# Fitting a nanobody to a bacterial EndoU nuclease domain

The surface this nanobody covers spans a helix rich in charged and polar residues, strands bearing isoleucines and glycines, and the neighbouring loops. It belongs to our target, a bacterial EndoU nuclease domain-containing protein. All structures and binding outcomes here are computed, not measured.

Target sequence: MKHVRDRHYNPSKNAGQFTIPESDLKNILQSKPVVNTPVKQIESGGVERVIDIGKNVGTVKPSLGGQPTTWIKVITDKAGNIITTYPVPKP

Starting nanobody: EVQLVESGGGLVQPGRSLTLSCAASGSIDDGDIMGWYRQAPGKQRELVAAISSDFKLYADSVKGRFTISRDNAKNSIYLQMNSLRPEDTALYYCARLEEDDEPKYYWGQGTQVTVSS

Predicted structure:
């Protein structure tokens, strides 16, 4: 979670910014809607999930418009270890 | 455009050590996640270790034996591999993951590590 804190809880970064507490994010990441979301392979590397949380989680990266979103992306390795997560535009 | 160049692979006996290096040709964005993946013959590519700022993540199979590190002044990451086992034999790839709406991996050419008697 340190990468997520340093980049996605830091308004000085050109990155999506969470507006929910870190404790809420940790609970969301362990929730059934997230863990049950089917993954998509990213090339030969990790896997991604894109999930609608159903409430505002933050803003998308400024270069994509910086608007509020209810959607997150979660990137893990194939064993399910979380590499990163951030707010994304509705797909 | 960032190019990744690995070095340090080789043939070693079990129990020995190797250090892999990966040099990036351009600046590494602080939002980029760098790492090492490996692929043994007939197997899928798997994460070995990842690093971003102070964050480090290891596959369970290498915890306590491998250490990832970063030298920002040299635009490089390293993998110290200790107590090598035959099961560590693989082609080791340096990787950069760009966070985006469409995430993208950039890969090096790979460096072969062979652990055998």

Numbering runs sequentially along each chain and follows no antibody scheme. Each step mutates the template, meaning the best binder so far.

## 1. D100G and D101V

Problem: Do D100G and D101V, in CDR3, improve complementarity with the target?

Solution: Yes, predicted binding improves. The backbone hydrogen bonds from position 100 to target Y86 and from 101 to target K73 persist, while the valine adds nonpolar contact with target P89. That packing may help, though neither mutation is tested alone here. Both enter the template.

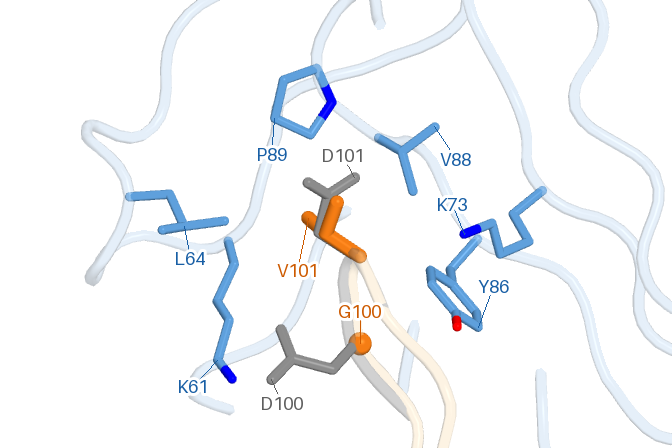
D100G and D101V near target K73, Y86 and P89, with old side chains gray, new ones orange and target residues blue. Throughout, dashed lines are the polar contacts of just the one model drawn; the text follows the consensus of the predictions, so the two can differ.

## 2. F55W

Problem: How does binding shift, if at all, with F55W in CDR2?

Solution: It shifts upward in the prediction. Phenylalanine rests against H3 in the target helix, whereas tryptophan also reaches target K2 and I83. The larger ring probably covers this patch more fully. W55 is carried forward.

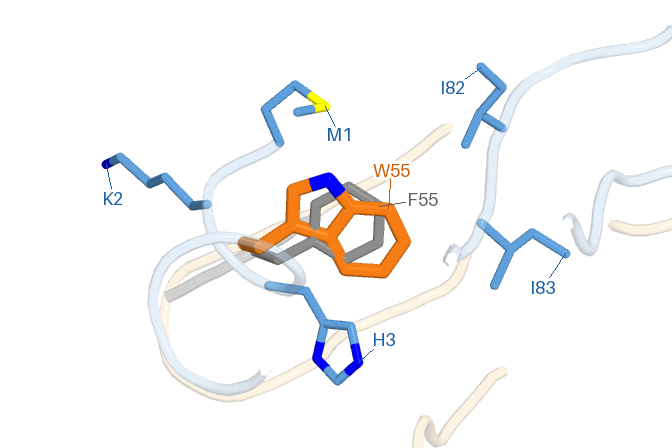
F55W beside target K2, H3 and I83.

## 3. G31D and G100D

Problem: Is G31D in CDR1, with G100D in CDR3, a downgrade from the template?

Solution: Yes, a predicted downgrade. Binder G31 only grazes target H3 and R7; aspartate forms salt bridges with target R7 and K13 and a backbone hydrogen bond to H3. Binder D100 keeps the backbone bond to target Y86 and pairs with target K61.

Elsewhere, binder S53 gains a hydrogen bond to target D6, but binder D30, W55 and Y105 lose their respective contacts with target K13, H3 and G46. The new charge pairs apparently fail to repay the rearrangement.

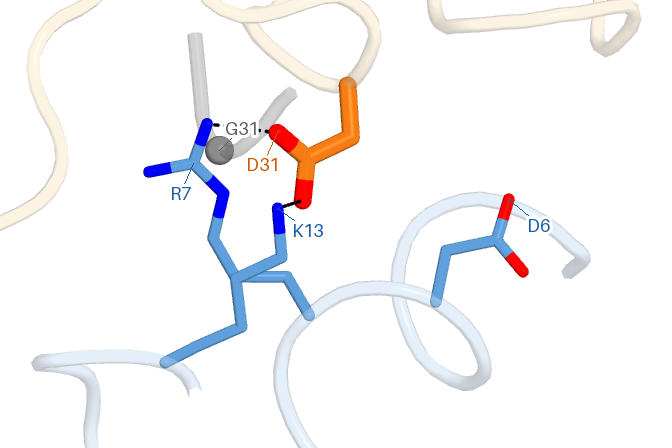
G31D beside target D6, R7 and K13.

## 4. G31H and Y105W

Problem: Do G31H in CDR1 and Y105W in CDR3 improve the fit?

Solution: No, modelled binding worsens sharply. Histidine reaches target D6 and K13 and bonds to target H3 through the backbone, while binder D30 loses its salt bridge to K13. Tryptophan keeps tyrosine's contact with target I42 but trades target G45 and G46, including a hydrogen bond, for E43 and S44. Framework contacts shift too. Leaving the glycines may be costly, but either mutation could be responsible.

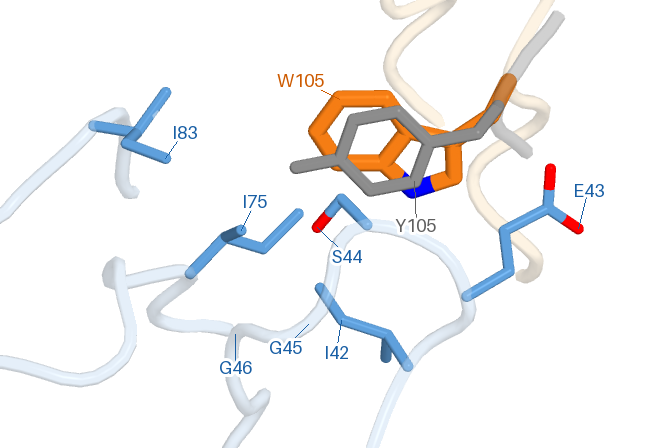
Y105W along target I42 through G46.

## 5. I33N

Problem: Which way, if any, does I33N in CDR1 move binding?

Solution: Predicted binding moves downward. Isoleucine nestles against target H3, I83 and T84. Asparagine replaces that packing with a hydrogen bond to the I83 backbone, and binder D30 loses its pairing with target K13. A polar bond seems a poor substitute for nonpolar bulk here.

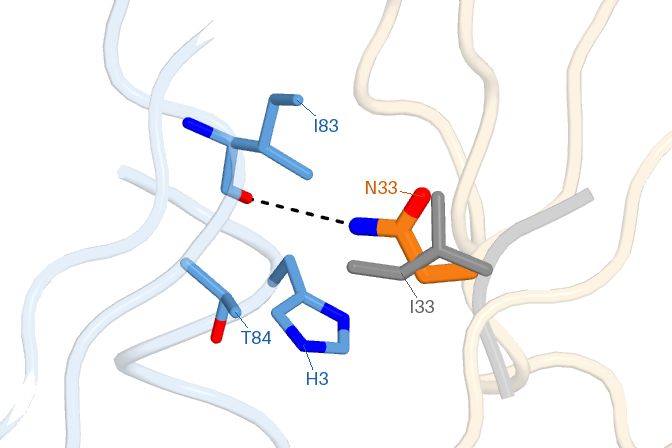
I33N beside target H3, I83 and T84.

## 6. E99S

Problem: Should E99S in CDR3 count as a downgrade?

Solution: Yes, a large computed downgrade. Glutamate hydrogen-bonds to target H3, H8 and T84, forms a salt bridge with target R7, and lies against T84 and Y86. The serine variant cannot be placed reliably on the target. Short and uncharged, serine presumably cannot sustain this network.

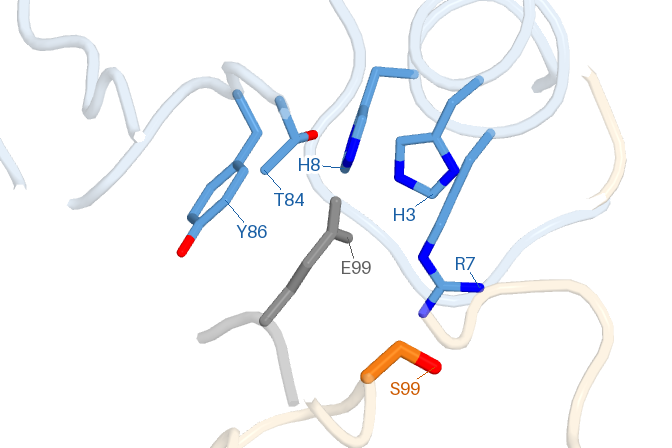
E99S among target H3, R7, H8, T84 and Y86.

## 7. V101T

Problem: Does V101T in CDR3 make the surfaces more complementary?

Solution: No, predicted binding is essentially unchanged. Threonine, similar in shape but more polar, keeps the backbone bond to target K73 and loses the contact with target P89. This suggests that touching P89 does not by itself explain step 1. The template retains V101.

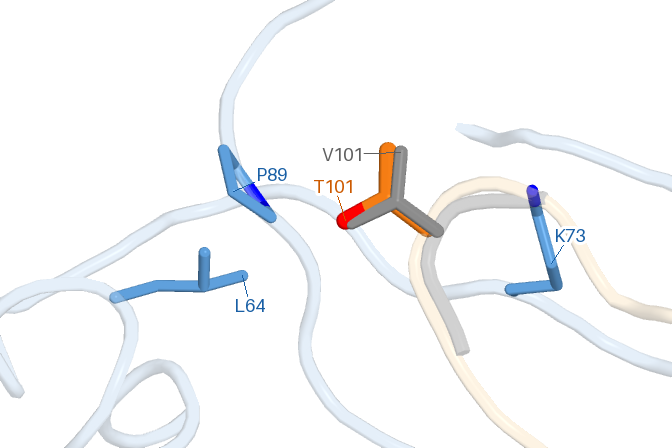
V101T near target L64, K73 and P89.

## 8. G31L

Problem: How does binding respond to G31L in CDR1?

Solution: It is predicted to rise. Where glycine hardly meets the target, leucine lies against target D6, R7 and K13, plausibly using the hydrocarbon portions of those charged side chains. Binder D54 also gains a salt bridge to target K2, although it approaches the like-charged target D6.

Binder D30 again loses its bridge to target K13, so that loss alone is unlikely to explain the earlier setbacks. L31 joins the template.

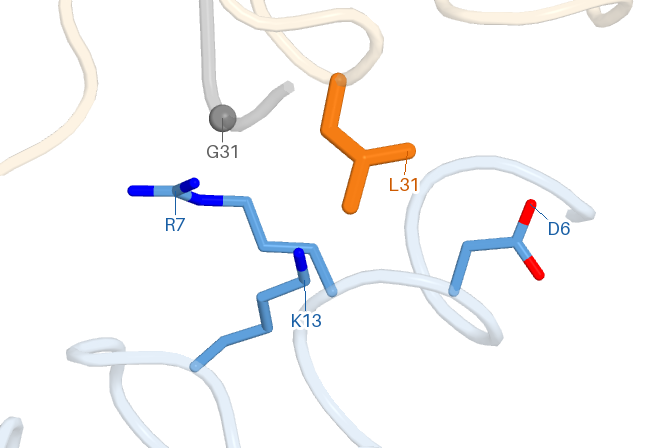
G31L beside target D6, R7 and K13.

## 9. I33V and Y105T

Problem: Is I33V in CDR1, combined with Y105T in CDR3, a downgrade?

Solution: Yes, a severe one in the prediction, with no dependable bound arrangement. Valine shortens the side chain that meets target H3, I83 and T84, while threonine removes the ring covering target I42, G45 and G46. Lost packing is a likely cause, but the two effects cannot be separated.

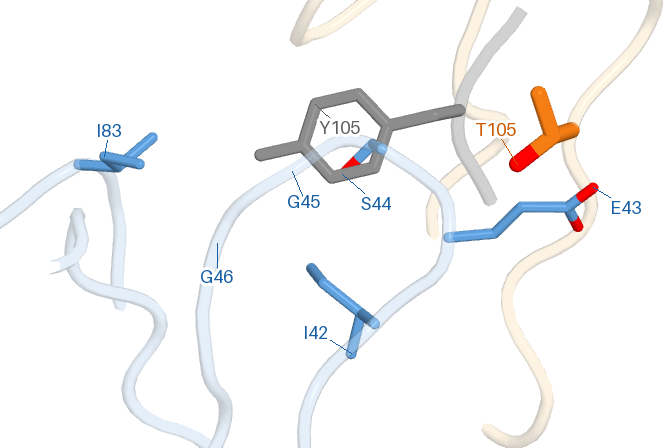
Y105T near target I42, G45 and G46.

## 10. Y105P

Problem: Does Y105P in CDR3 improve the match to the target?

Solution: No, computed binding is far worse, and the complex becomes uncertain. Besides covering the target glycines, the template's Y105 makes a backbone hydrogen bond to target E43. Proline lacks both the aromatic ring and a backbone NH, so it may disrupt packing and backbone pairing together.

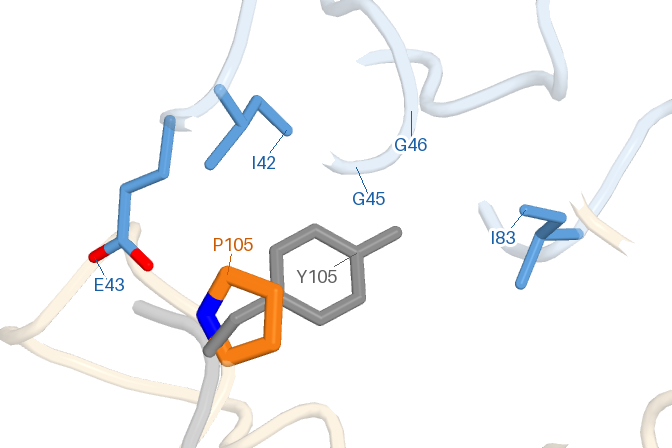
Y105P near target I42, E43, G45 and G46.

## 11. D54E and K104L

Problem: How does binding shift with D54E in CDR2 and K104L in CDR3?

Solution: It shifts steeply downward in the model. Glutamate still touches target K2 but loses aspartate's salt bridge to it. Binder K104 only brushes target E43, and leucine finds no lasting contact. Farther away, binder Y37, R45 and L97 lose their respective contacts with target G45, K78 and I75, while packing grows around target E43 and S44. The interface seems to slip, through either mutation or both.

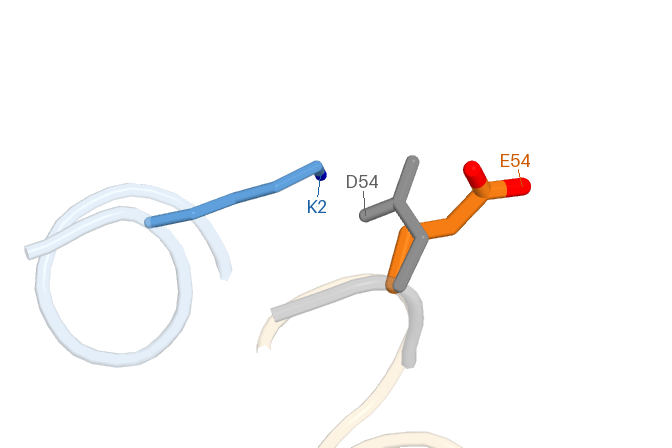
D54E beside target K2.

## 12. L31P and L97I

Problem: Should L31P in CDR1 with L97I in CDR3 be considered a downgrade?

Solution: Yes, a major predicted downgrade, leaving no trustworthy complex. In the template, L31 meets target D6, R7 and K13, and L97 meets target I75. Proline may distort CDR1, and isoleucine's branch near the backbone may fit poorly, but neither idea is tested alone.

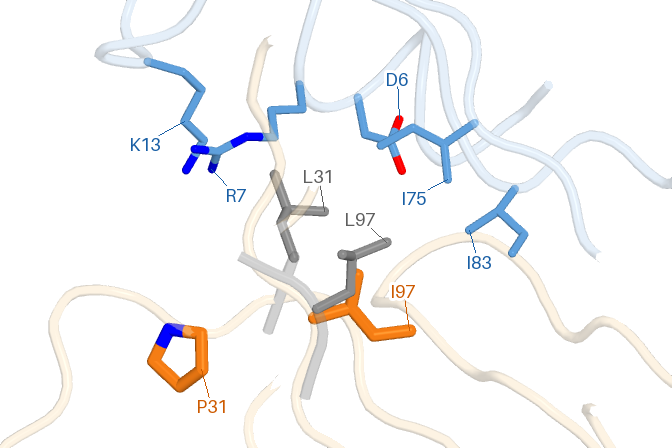
L31P and L97I near target D6, R7, K13 and I75.

## 13. S52Q

Problem: Does S52Q in CDR2 improve complementarity?

Solution: No, predicted binding worsens greatly. Serine both touches and hydrogen-bonds to target H3. Glutamine keeps the touch without the bond, and binder W55 loses contact with target K2. Although binder D54 no longer sits close to target D6, the longer side chain appears ill suited to the space beside H3.

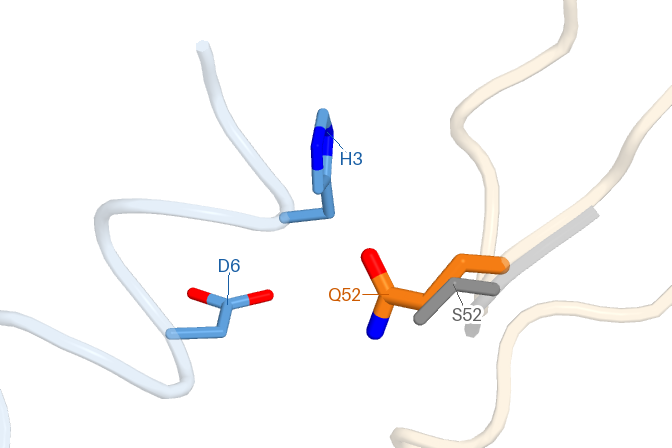
S52Q beside target H3 and D6.

## 14. S52Y and L57W

Problem: What happens to binding with S52Y and L57W, both in CDR2?

Solution: It falls a long way in the prediction, and no clear binding geometry emerges. Large rings replace the serine bonded to target H3 and the leucine resting on target N81. Crowding at binder position 52 would agree with step 13, though L57W may contribute.

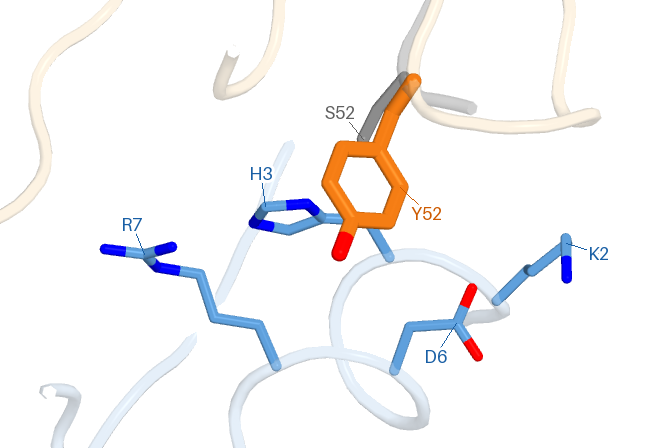
S52Y near target K2, H3, D6 and R7.

## 15. D54P and Y105R

Problem: Are D54P in CDR2 and Y105R in CDR3 together a downgrade?

Solution: Yes, a large modelled downgrade, with the binder's placement unresolved. Proline removes the charge that pairs with target K2, and arginine puts a flexible, charged chain where a ring covers target I42, G45 and G46. Either could undermine the interface.

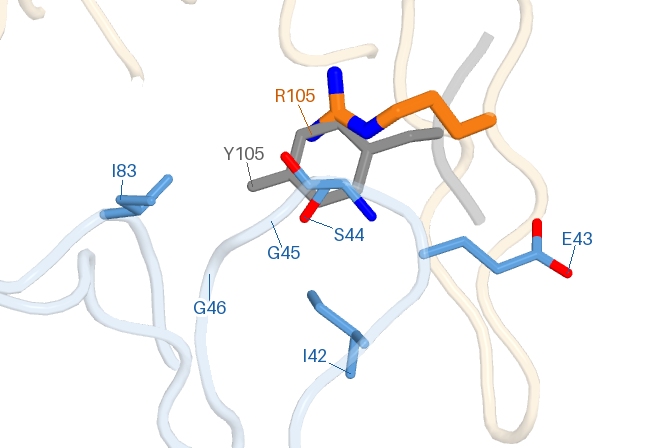
Y105R near target I42, G45 and G46.

## 16. L31D and E99D

Problem: Do L31D in CDR1 and E99D in CDR3 give a better fit?

Solution: No, expected binding is much weaker, and no convincing complex forms. Binder position 31 gives up the leucine lying against target D6, R7 and K13. Position 99 keeps its charge but shortens by one carbon, perhaps too much to span target H3, R7, H8 and T84. The paired mutations leave that explanation open.

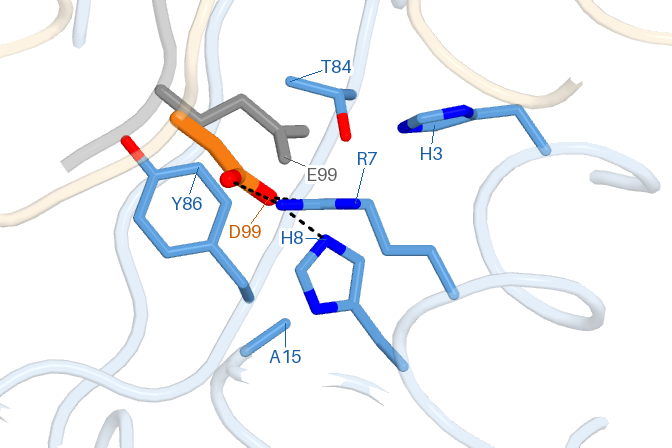
E99D among target H3, R7, H8 and T84.

## 17. Y105F

Problem: How does binding shift, if at all, with Y105F in CDR3?

Solution: Predicted binding shifts downward. Phenylalanine preserves packing with target I42 and G45 and the backbone bond to target E43. Without the hydroxyl, it loses the hydrogen bond and contact with target G46. Binder Y37 gains a bond to the target G45 backbone, apparently too little to compensate.

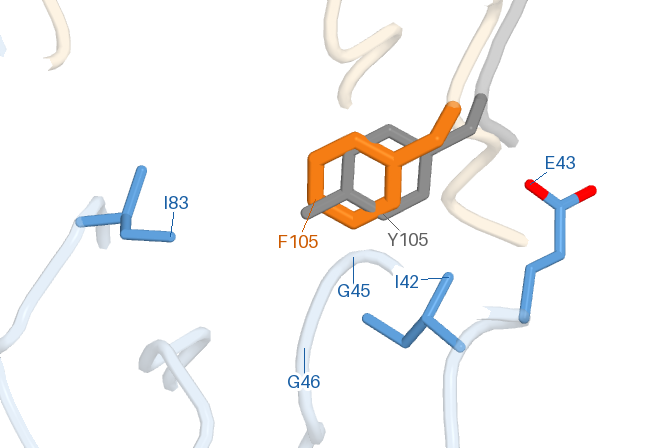
Y105F near target I42, E43, G45 and G46.

## What this target wants from a binder

The best design is the template from step 8, carrying G31L, F55W, D100G and D101V. Its predicted binding is far better than the starting nanobody's, and its interface is modelled with confidence.

Final sequence: EVQLVESGGGLVQPGRSLTLSCAASGSIDDLDIMGWYRQAPGKQRELVAAISSDWKLYADSVKGRFTISRDNAKNSIYLQMNSLRPEDTALYYCARLEEGVEPKYYWGQGTQVTVSS

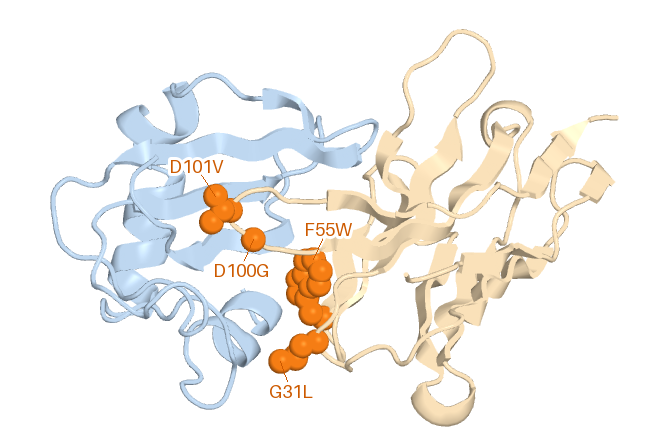
The final complex, with the target pale blue, the binder pale orange and side chains that differ from the start as orange spheres.

Around the target helix, the predictions favor a binder with glutamate at 99 to link target H3, R7, H8 and T84, and a small hydrogen-bonding serine at 52. They also favor hydrophobic packing nearby, from leucine at 31, isoleucine at 33 and tryptophan at 55.

On the strands, they favor tyrosine at binder position 105, with its ring over target I42 and G45 and its hydroxyl bonded to the G46 backbone. Binder positions 100 and 101 bond through the backbone and fare better as glycine plus valine or threonine than as two aspartates.

The predictions argue against shortening the binder's E99, enlarging its S52, making position 33 polar or replacing its Y105. They also caution against adding salt bridges at the expense of existing packing and hydrogen bonds.